# An antibody against the helix, loop and strand of an arsenate reductase

Our target was arsenate reductase from Cysteiniphilum, an enzyme of the kind that converts arsenate to arsenite. The site ran from the end of a helix through a short loop into a strand, and took in the neighboring C-terminus.

The target sequence: MYRLYHNPRCSKSRAAFEFLTQNNYDVEVIEYLNTPLSQADILRISEKLTVAKHMLIRSGDDDFKALNINDVEKLSDSEIAEILVKTPKLMQRPILETTAKAAIARPLEDMIAILE

The starting antibody Fv: VH: QVQLVQSGAEVVKPGASVKVSCKASGYTFTNYKIHWVRQAPGQGLEWIGSIMTALSKTNYAQKFQGRATLTVDTSISTAYMELSRLRSDDTAVYYCTRFANPSSREKDVWGKGTTVTVSS VL: DIVMTQTPLSLSVTPGQPASISCKSSQSLVNSLGNNILSWYLQKPGQSPQSLIYKASNRDSGVPDRFSGSGSGTDFTLKISRVEAEDVGVYYCGQSLKRTVTFGSGTKVEIK

Predicted complex (target, then binder):
């Protein structure tokens, strides 16, 4: 099972999609800005990451900075999920989810490493 | 134009190894898997394995596990298939291929094949 | 390994008549998305194989509409509505459901 959390306007997200199709992976594409993720979805993805879970947040975005969170690294899994449910544009992309693992494809090599 | 150009015919003795090359051109080599398929005379297609060229990640048919080795040299866009401990029933045409990508309307690309003859 | 069984092993077809080829797999070829990961290939005399159908029923780019694929799960069919001289060759089904690929034994199509 492969799911790609995708923003077609993002060049890195398009590169991830192209790589998956070029290597013949059958992937479900989730345009999460159009089809919002639930808190359960975000928690499930977070549990599968091998990197720090706060990396799911685009912390350099002005809308995130406006939240005045002093240390993004101290956010709990549930706090990260609440932020991303309320403000989907703050979710980092692209994200590949497999049955067992998830990776943020920044760089693309992190996504490639979890492909079978 | 997308091409896969394979090395020339080989005649080898039983017990030896053979290494067939497959040079890609006309596309970004590291973006696609390379598959290897063989065909014995008068027989059907038999998949040997594949390599994800970006990380050299391989998968093999169980029959070839331990005898086939797939590698790549990304600096020259070339894939290799090595088959060891050859026997007469390894006599076949060996193809490299890049499978079709329907989402971008890309057709499959096949090499012309490399004939390997195992002869005592 | 998933075993692929093709029938018939050969067909002799009058030009302009239909042809039908069966492919059966030892396991379901349905993936987690509900797609049947079954392809059809043609190898014309003296040539490398070429893809015709992907995901059981979708024609690859440039494939004439006289070729159609159908079926699901373990039972699949390739039909040629009107066989032409250029359709002569050996047809293979192939599965790529997981990490490995297996092919059927092939069906030789000839013009009589």

Every structure and binding effect here was computed, and only experiments could confirm them. I mark heavy-chain residues H: and light-chain residues L:, leave target residues unprefixed, and number each chain sequentially.

At the outset, CDR-H1 and CDR-H3 held the stretch from T21 to Y25. CDR-H2 covered a hydrophobic patch of F19, Y25, I112 and L115, while the light chain surrounded D26 and reached the terminal E116.

## The heavy-chain loops and their flanks

Step 1 made the changes H:N31L and H:K57L, and the predicted interaction with the target suffered. H:N31 had touched Q22 and hydrogen-bonded through its backbone to N23, while H:K57 had bonded to the backbone of L115. Leucine cannot replace that lysine bond, a possible cost, but the variant could not be placed reliably.

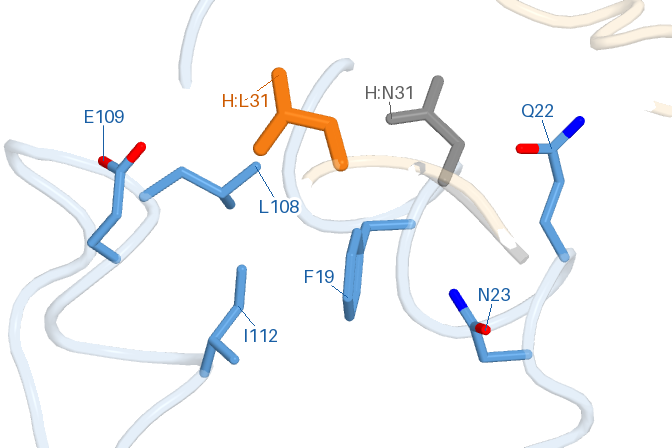
H:N31L near Q22 and N23, with the old side chain gray, the new one orange and target residues blue. Dashes in these pictures mark polar contacts in a single prediction; the description keeps to bonds found in a majority of the models.

Step 2 combined H:Y32T, H:L55F, H:F99V and L:R99D. The modelled interaction lost a great deal of strength against the incumbent, our best design so far. H:Y32 had met Q22, H:L55 had met I112, and H:F99 had grazed N24. Aspartate in place of L:R99 may have repelled E116, though no trustworthy structure emerged to show it.

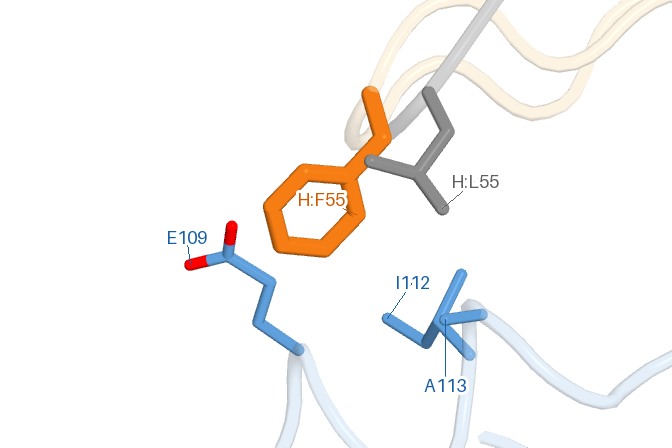
H:L55F beside E109, I112 and A113.

Step 3 paired H:Y32F with H:A100V. Seemingly, the predicted affinity was higher, and this became the incumbent. Phenylalanine gave up the tyrosine's hydrogen bond to Q22 but still lay against it, and valine preserved the backbone bond to N24. Nearby, H:K33 gained a bond to Y25. The hydroxyl appeared dispensable, although neither change could be credited alone.

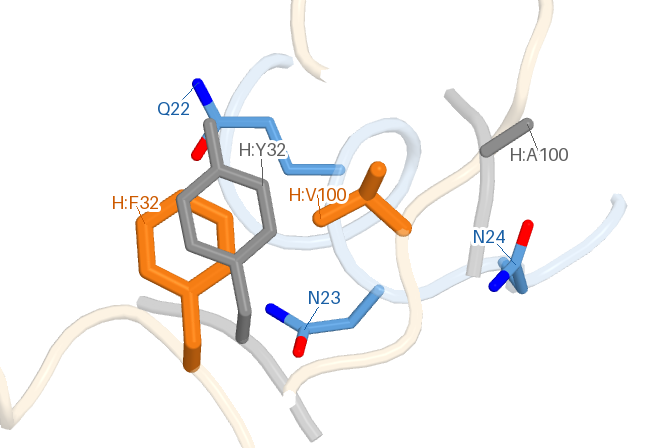
H:Y32F and H:A100V with Q22, N23 and N24.

Step 4 tried H:F32Y with H:S56G, and the computed interaction suffered. Tyrosine restored the bond to Q22, while position H:56 had no lasting contact either way. An exposed hydrogen bond competes with water and may earn little, or glycine may have loosened CDR-H2.

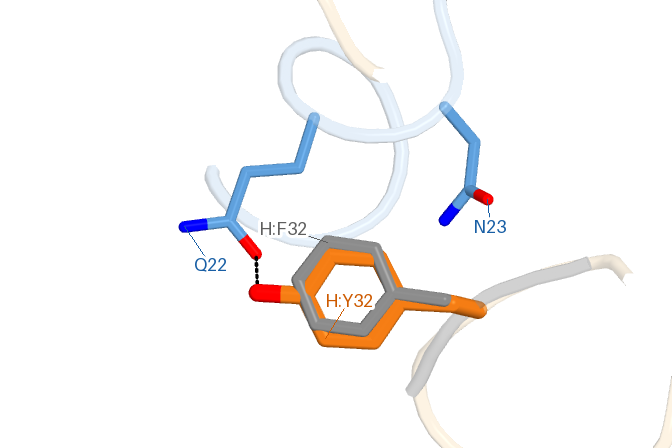
H:F32Y beside Q22 and N23.

With H:V100P and L:L33I in step 5, the modelled interaction lost strength against the incumbent. Proline, which has no amide hydrogen to donate, lost the backbone bond to N24. Isoleucine kept the leucine's contacts with D26 and E28 but missed V27. Either loss could have mattered.

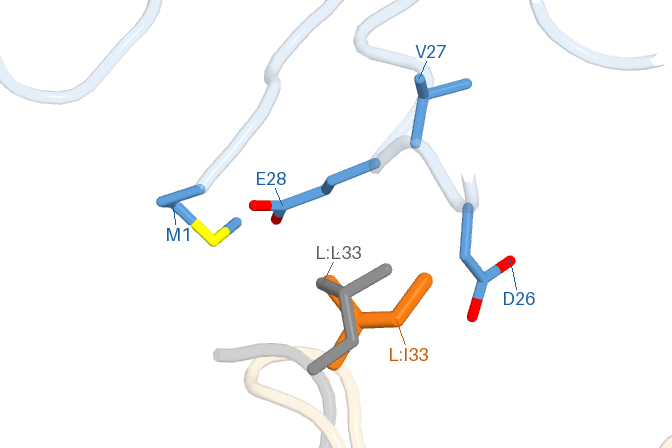
L:L33I with M1, D26, V27 and E28.

## The C-terminal patch and the central loop

Step 6 brought H:M52K, H:K57M, L:L33V and L:R99N, and predicted affinity was far lower. H:M52 had rested against I112, L115 and E116, and H:K57 had bonded to the backbones of A113 and L115. L:L33 had covered D26 through E28, and L:R99 had touched E116. With no dependable pose, I could only suspect the charge placed beside hydrophobic residues and the loss of a donor.

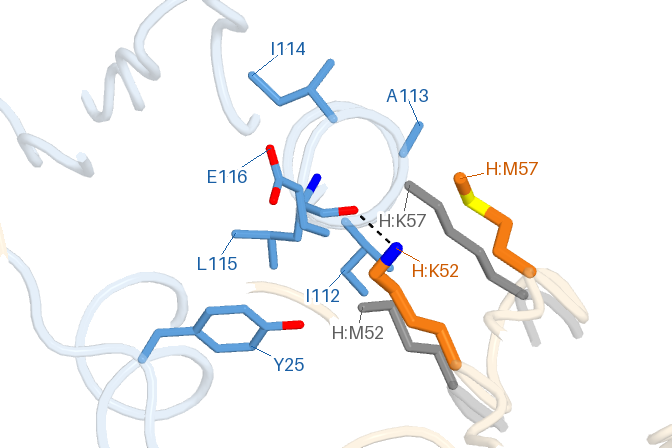
H:M52K and H:K57M near Y25 and I112 through E116.

In step 7, with H:F32L and H:F99L, the computed interaction suffered. H:L32 still touched Q22, and H:L99 made a backbone bond to N24, which phenylalanine had only brushed. H:M52 left E116, but the contacts offered no clear explanation.

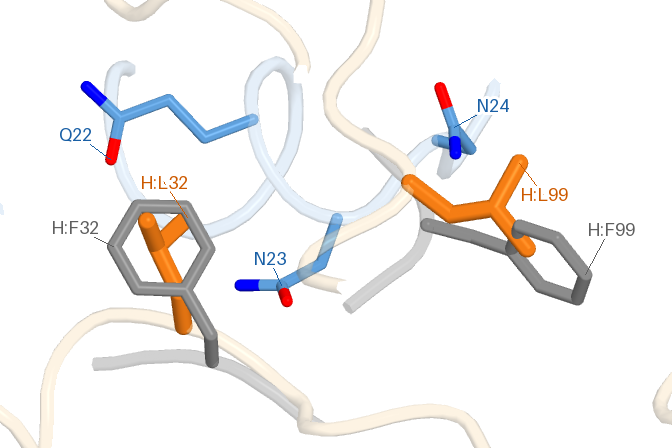
H:F32L and H:F99L with Q22, N23 and N24.

Step 8 joined H:L55F to L:N31M, and the modelled interaction lost much of its strength. H:L55 had fitted against E109, I112 and A113, and L:N31 had hydrogen-bonded to D26. The variant's placement was uncertain. A ring may have been too bulky for that helical surface, or methionine a poor partner for the carboxylate.

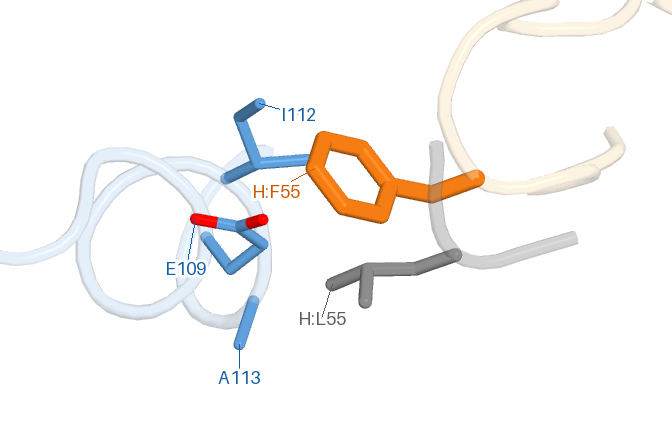
H:L55F against E109, I112 and A113.

## The end of the helix

Step 9 introduced H:N31D, H:K33R, H:N101G and H:S103D. Predicted affinity was higher, and all four were carried forward. H:D31 kept its backbone bond to N23. Arginine, with its broad set of donors, retained the lysine's bonds to N23 and Y25 and also reached the backbone of N23. H:G101 bonded to T21 backbone to backbone, dropping the asparagine's links to Q22 and N24, and H:D103 met F17 where serine had made no stable contact. The binder shifted, and H:H35 now bonded to N24, so the gain may have come from the new seating as a whole.

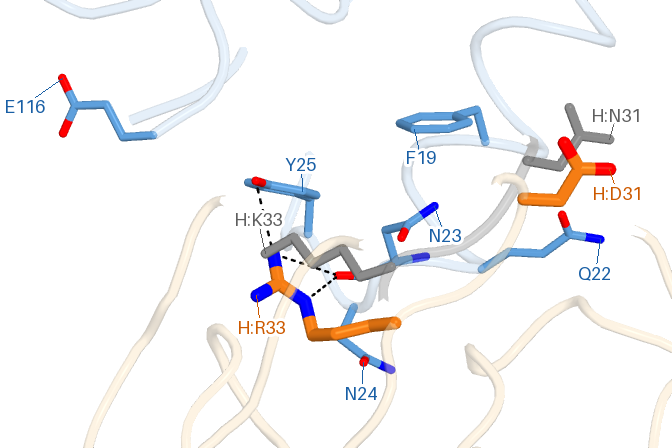
H:K33R and H:N31D near F19 and Q22 through Y25.

Step 10 tested H:R33K with H:D103P. The computed interaction was essentially unaffected, and the incumbent stayed. Lysine lost the bond to the backbone of N23, and proline left F17. The binder shifted again, giving up the H:H35 bond but linking H:K57 to A113 and H:G101 to Q22, which perhaps compensated.

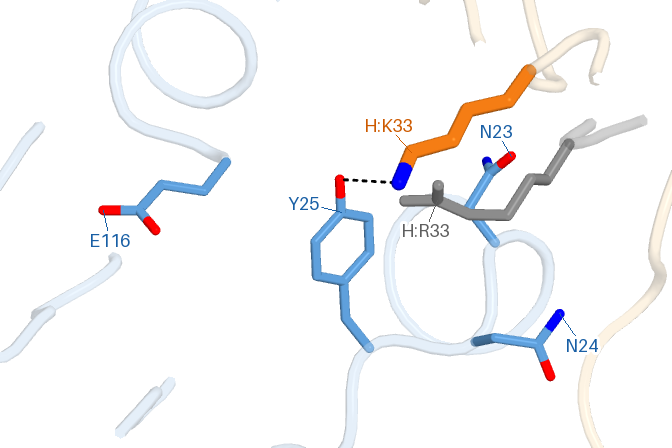
H:R33K with N23, N24, Y25 and E116.

## The loop and the adjoining strand

With H:F99I and L:K98R in step 11, the modelled interaction gained strength, giving a new incumbent. Both old residues had only skimmed the target. Now H:I99 bonded through its backbone to N24, and L:R98 formed a salt bridge with D26. Either could have helped, though leucine at H:99 had made the same bond in a losing variant.

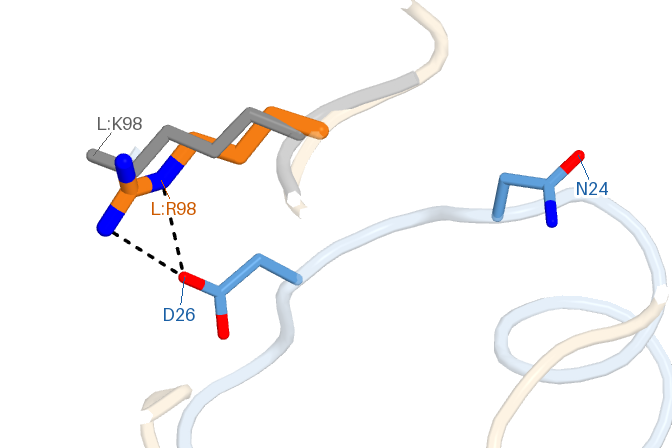
L:K98R beside N24 and D26.

Step 12 paired H:M52L with L:L33N. Predicted affinity seemed about the same, so neither was kept. Leucine held on to F19 and L115 but traded the methionine's contacts with Y25 and I112 for N23. At L:33, packing against F17 and V29 gave way to a hydrogen bond with the backbone of V27. The changes may each have been neutral, or may have cancelled.

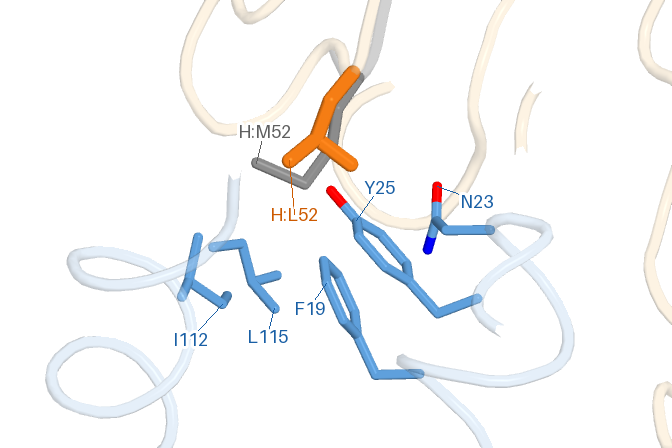
H:M52L among F19, N23, Y25, I112 and L115.

Step 13 combined L:L33N with L:I37A. The computed interaction benefited, and both were kept. Asparagine again replaced the leucine's packing, this time bonding to the backbones of V27 and V29; an amide suits an exposed strand because it can both donate and accept. Position L:37 made no persistent contact before or after, but alanine may have given the loop room to settle. Notably, the gain came despite losing the L:R98 salt bridge.

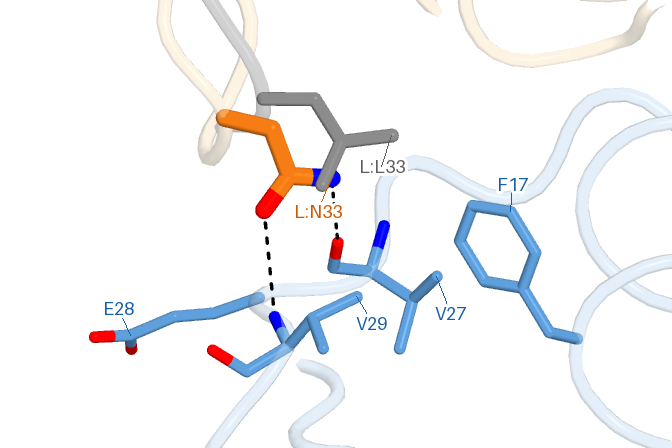
L:L33N with F17, V27, E28 and V29.

## CDR-H1 at the helix tip

Step 14 made H:F32Y and H:R33K, and the modelled interaction lost strength against the incumbent. Tyrosine again bonded to Q22, and the L:R98 salt bridge returned. Lysine, however, lacked the arginine's contact with N24 and its bond to Y25, and L:R99 lost a backbone bond to N24. A looser hold on the loop was a plausible cause.

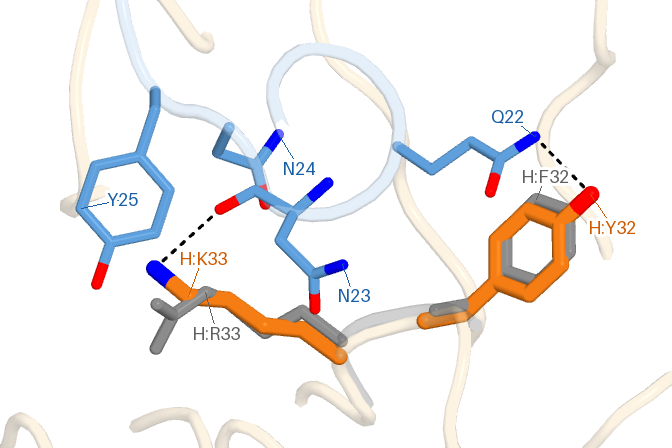
H:R33K and H:F32Y with Q22 through Y25.

## The whole interface

The best design came from step 13 and was predicted to bind far better than the start. It carried H:N31D, H:Y32F, H:K33R, H:F99I, H:A100V, H:N101G, H:S103D, L:L33N, L:I37A and L:K98R.

Its sequence: VH: QVQLVQSGAEVVKPGASVKVSCKASGYTFTDFRIHWVRQAPGQGLEWIGSIMTALSKTNYAQKFQGRATLTVDTSISTAYMELSRLRSDDTAVYYCTRIVGPDSREKDVWGKGTTVTVSS VL: DIVMTQTPLSLSVTPGQPASISCKSSQSLVNSNGNNALSWYLQKPGQSPQSLIYKASNRDSGVPDRFSGSGSGTDFTLKISRVEAEDVGVYYCGQSLRRTVTFGSGTKVEIK

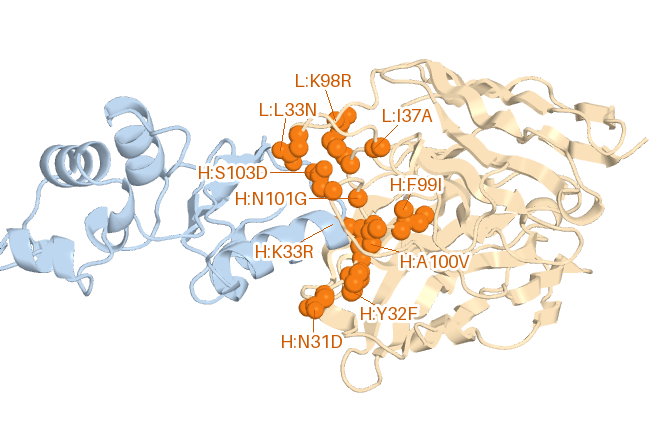
The final complex, with the target pale blue, the binder pale orange and side chains that differ from the start as orange spheres.

So what did this target want? Changes always came in groups, so my answer is an inference. The predictions favored hydrogen bonds along T21 to Y25, from arginine at H:33, histidine at H:35 and the backbones of H:31, H:99 and H:101, with phenylalanine at H:32 and valine at H:100 against Q22. They favored nonpolar, nonaromatic side chains at H:52, H:54 and H:55 over F19 and I112, and long basic ones at H:57 and L:99 for the C-terminal backbone. Toward the strand, they favored a polar partner for D26, finally L:S32, and asparagine at L:33 when accompanied by alanine at L:37.

The predictions went against variants with phenylalanine at H:55, lysine at H:52, proline at H:100, or no positive charge at H:57 or L:99. Nor did an added hydrogen bond guarantee progress: both variants that restored tyrosine at H:32 regained the bond to Q22, and both were predicted to bind less well.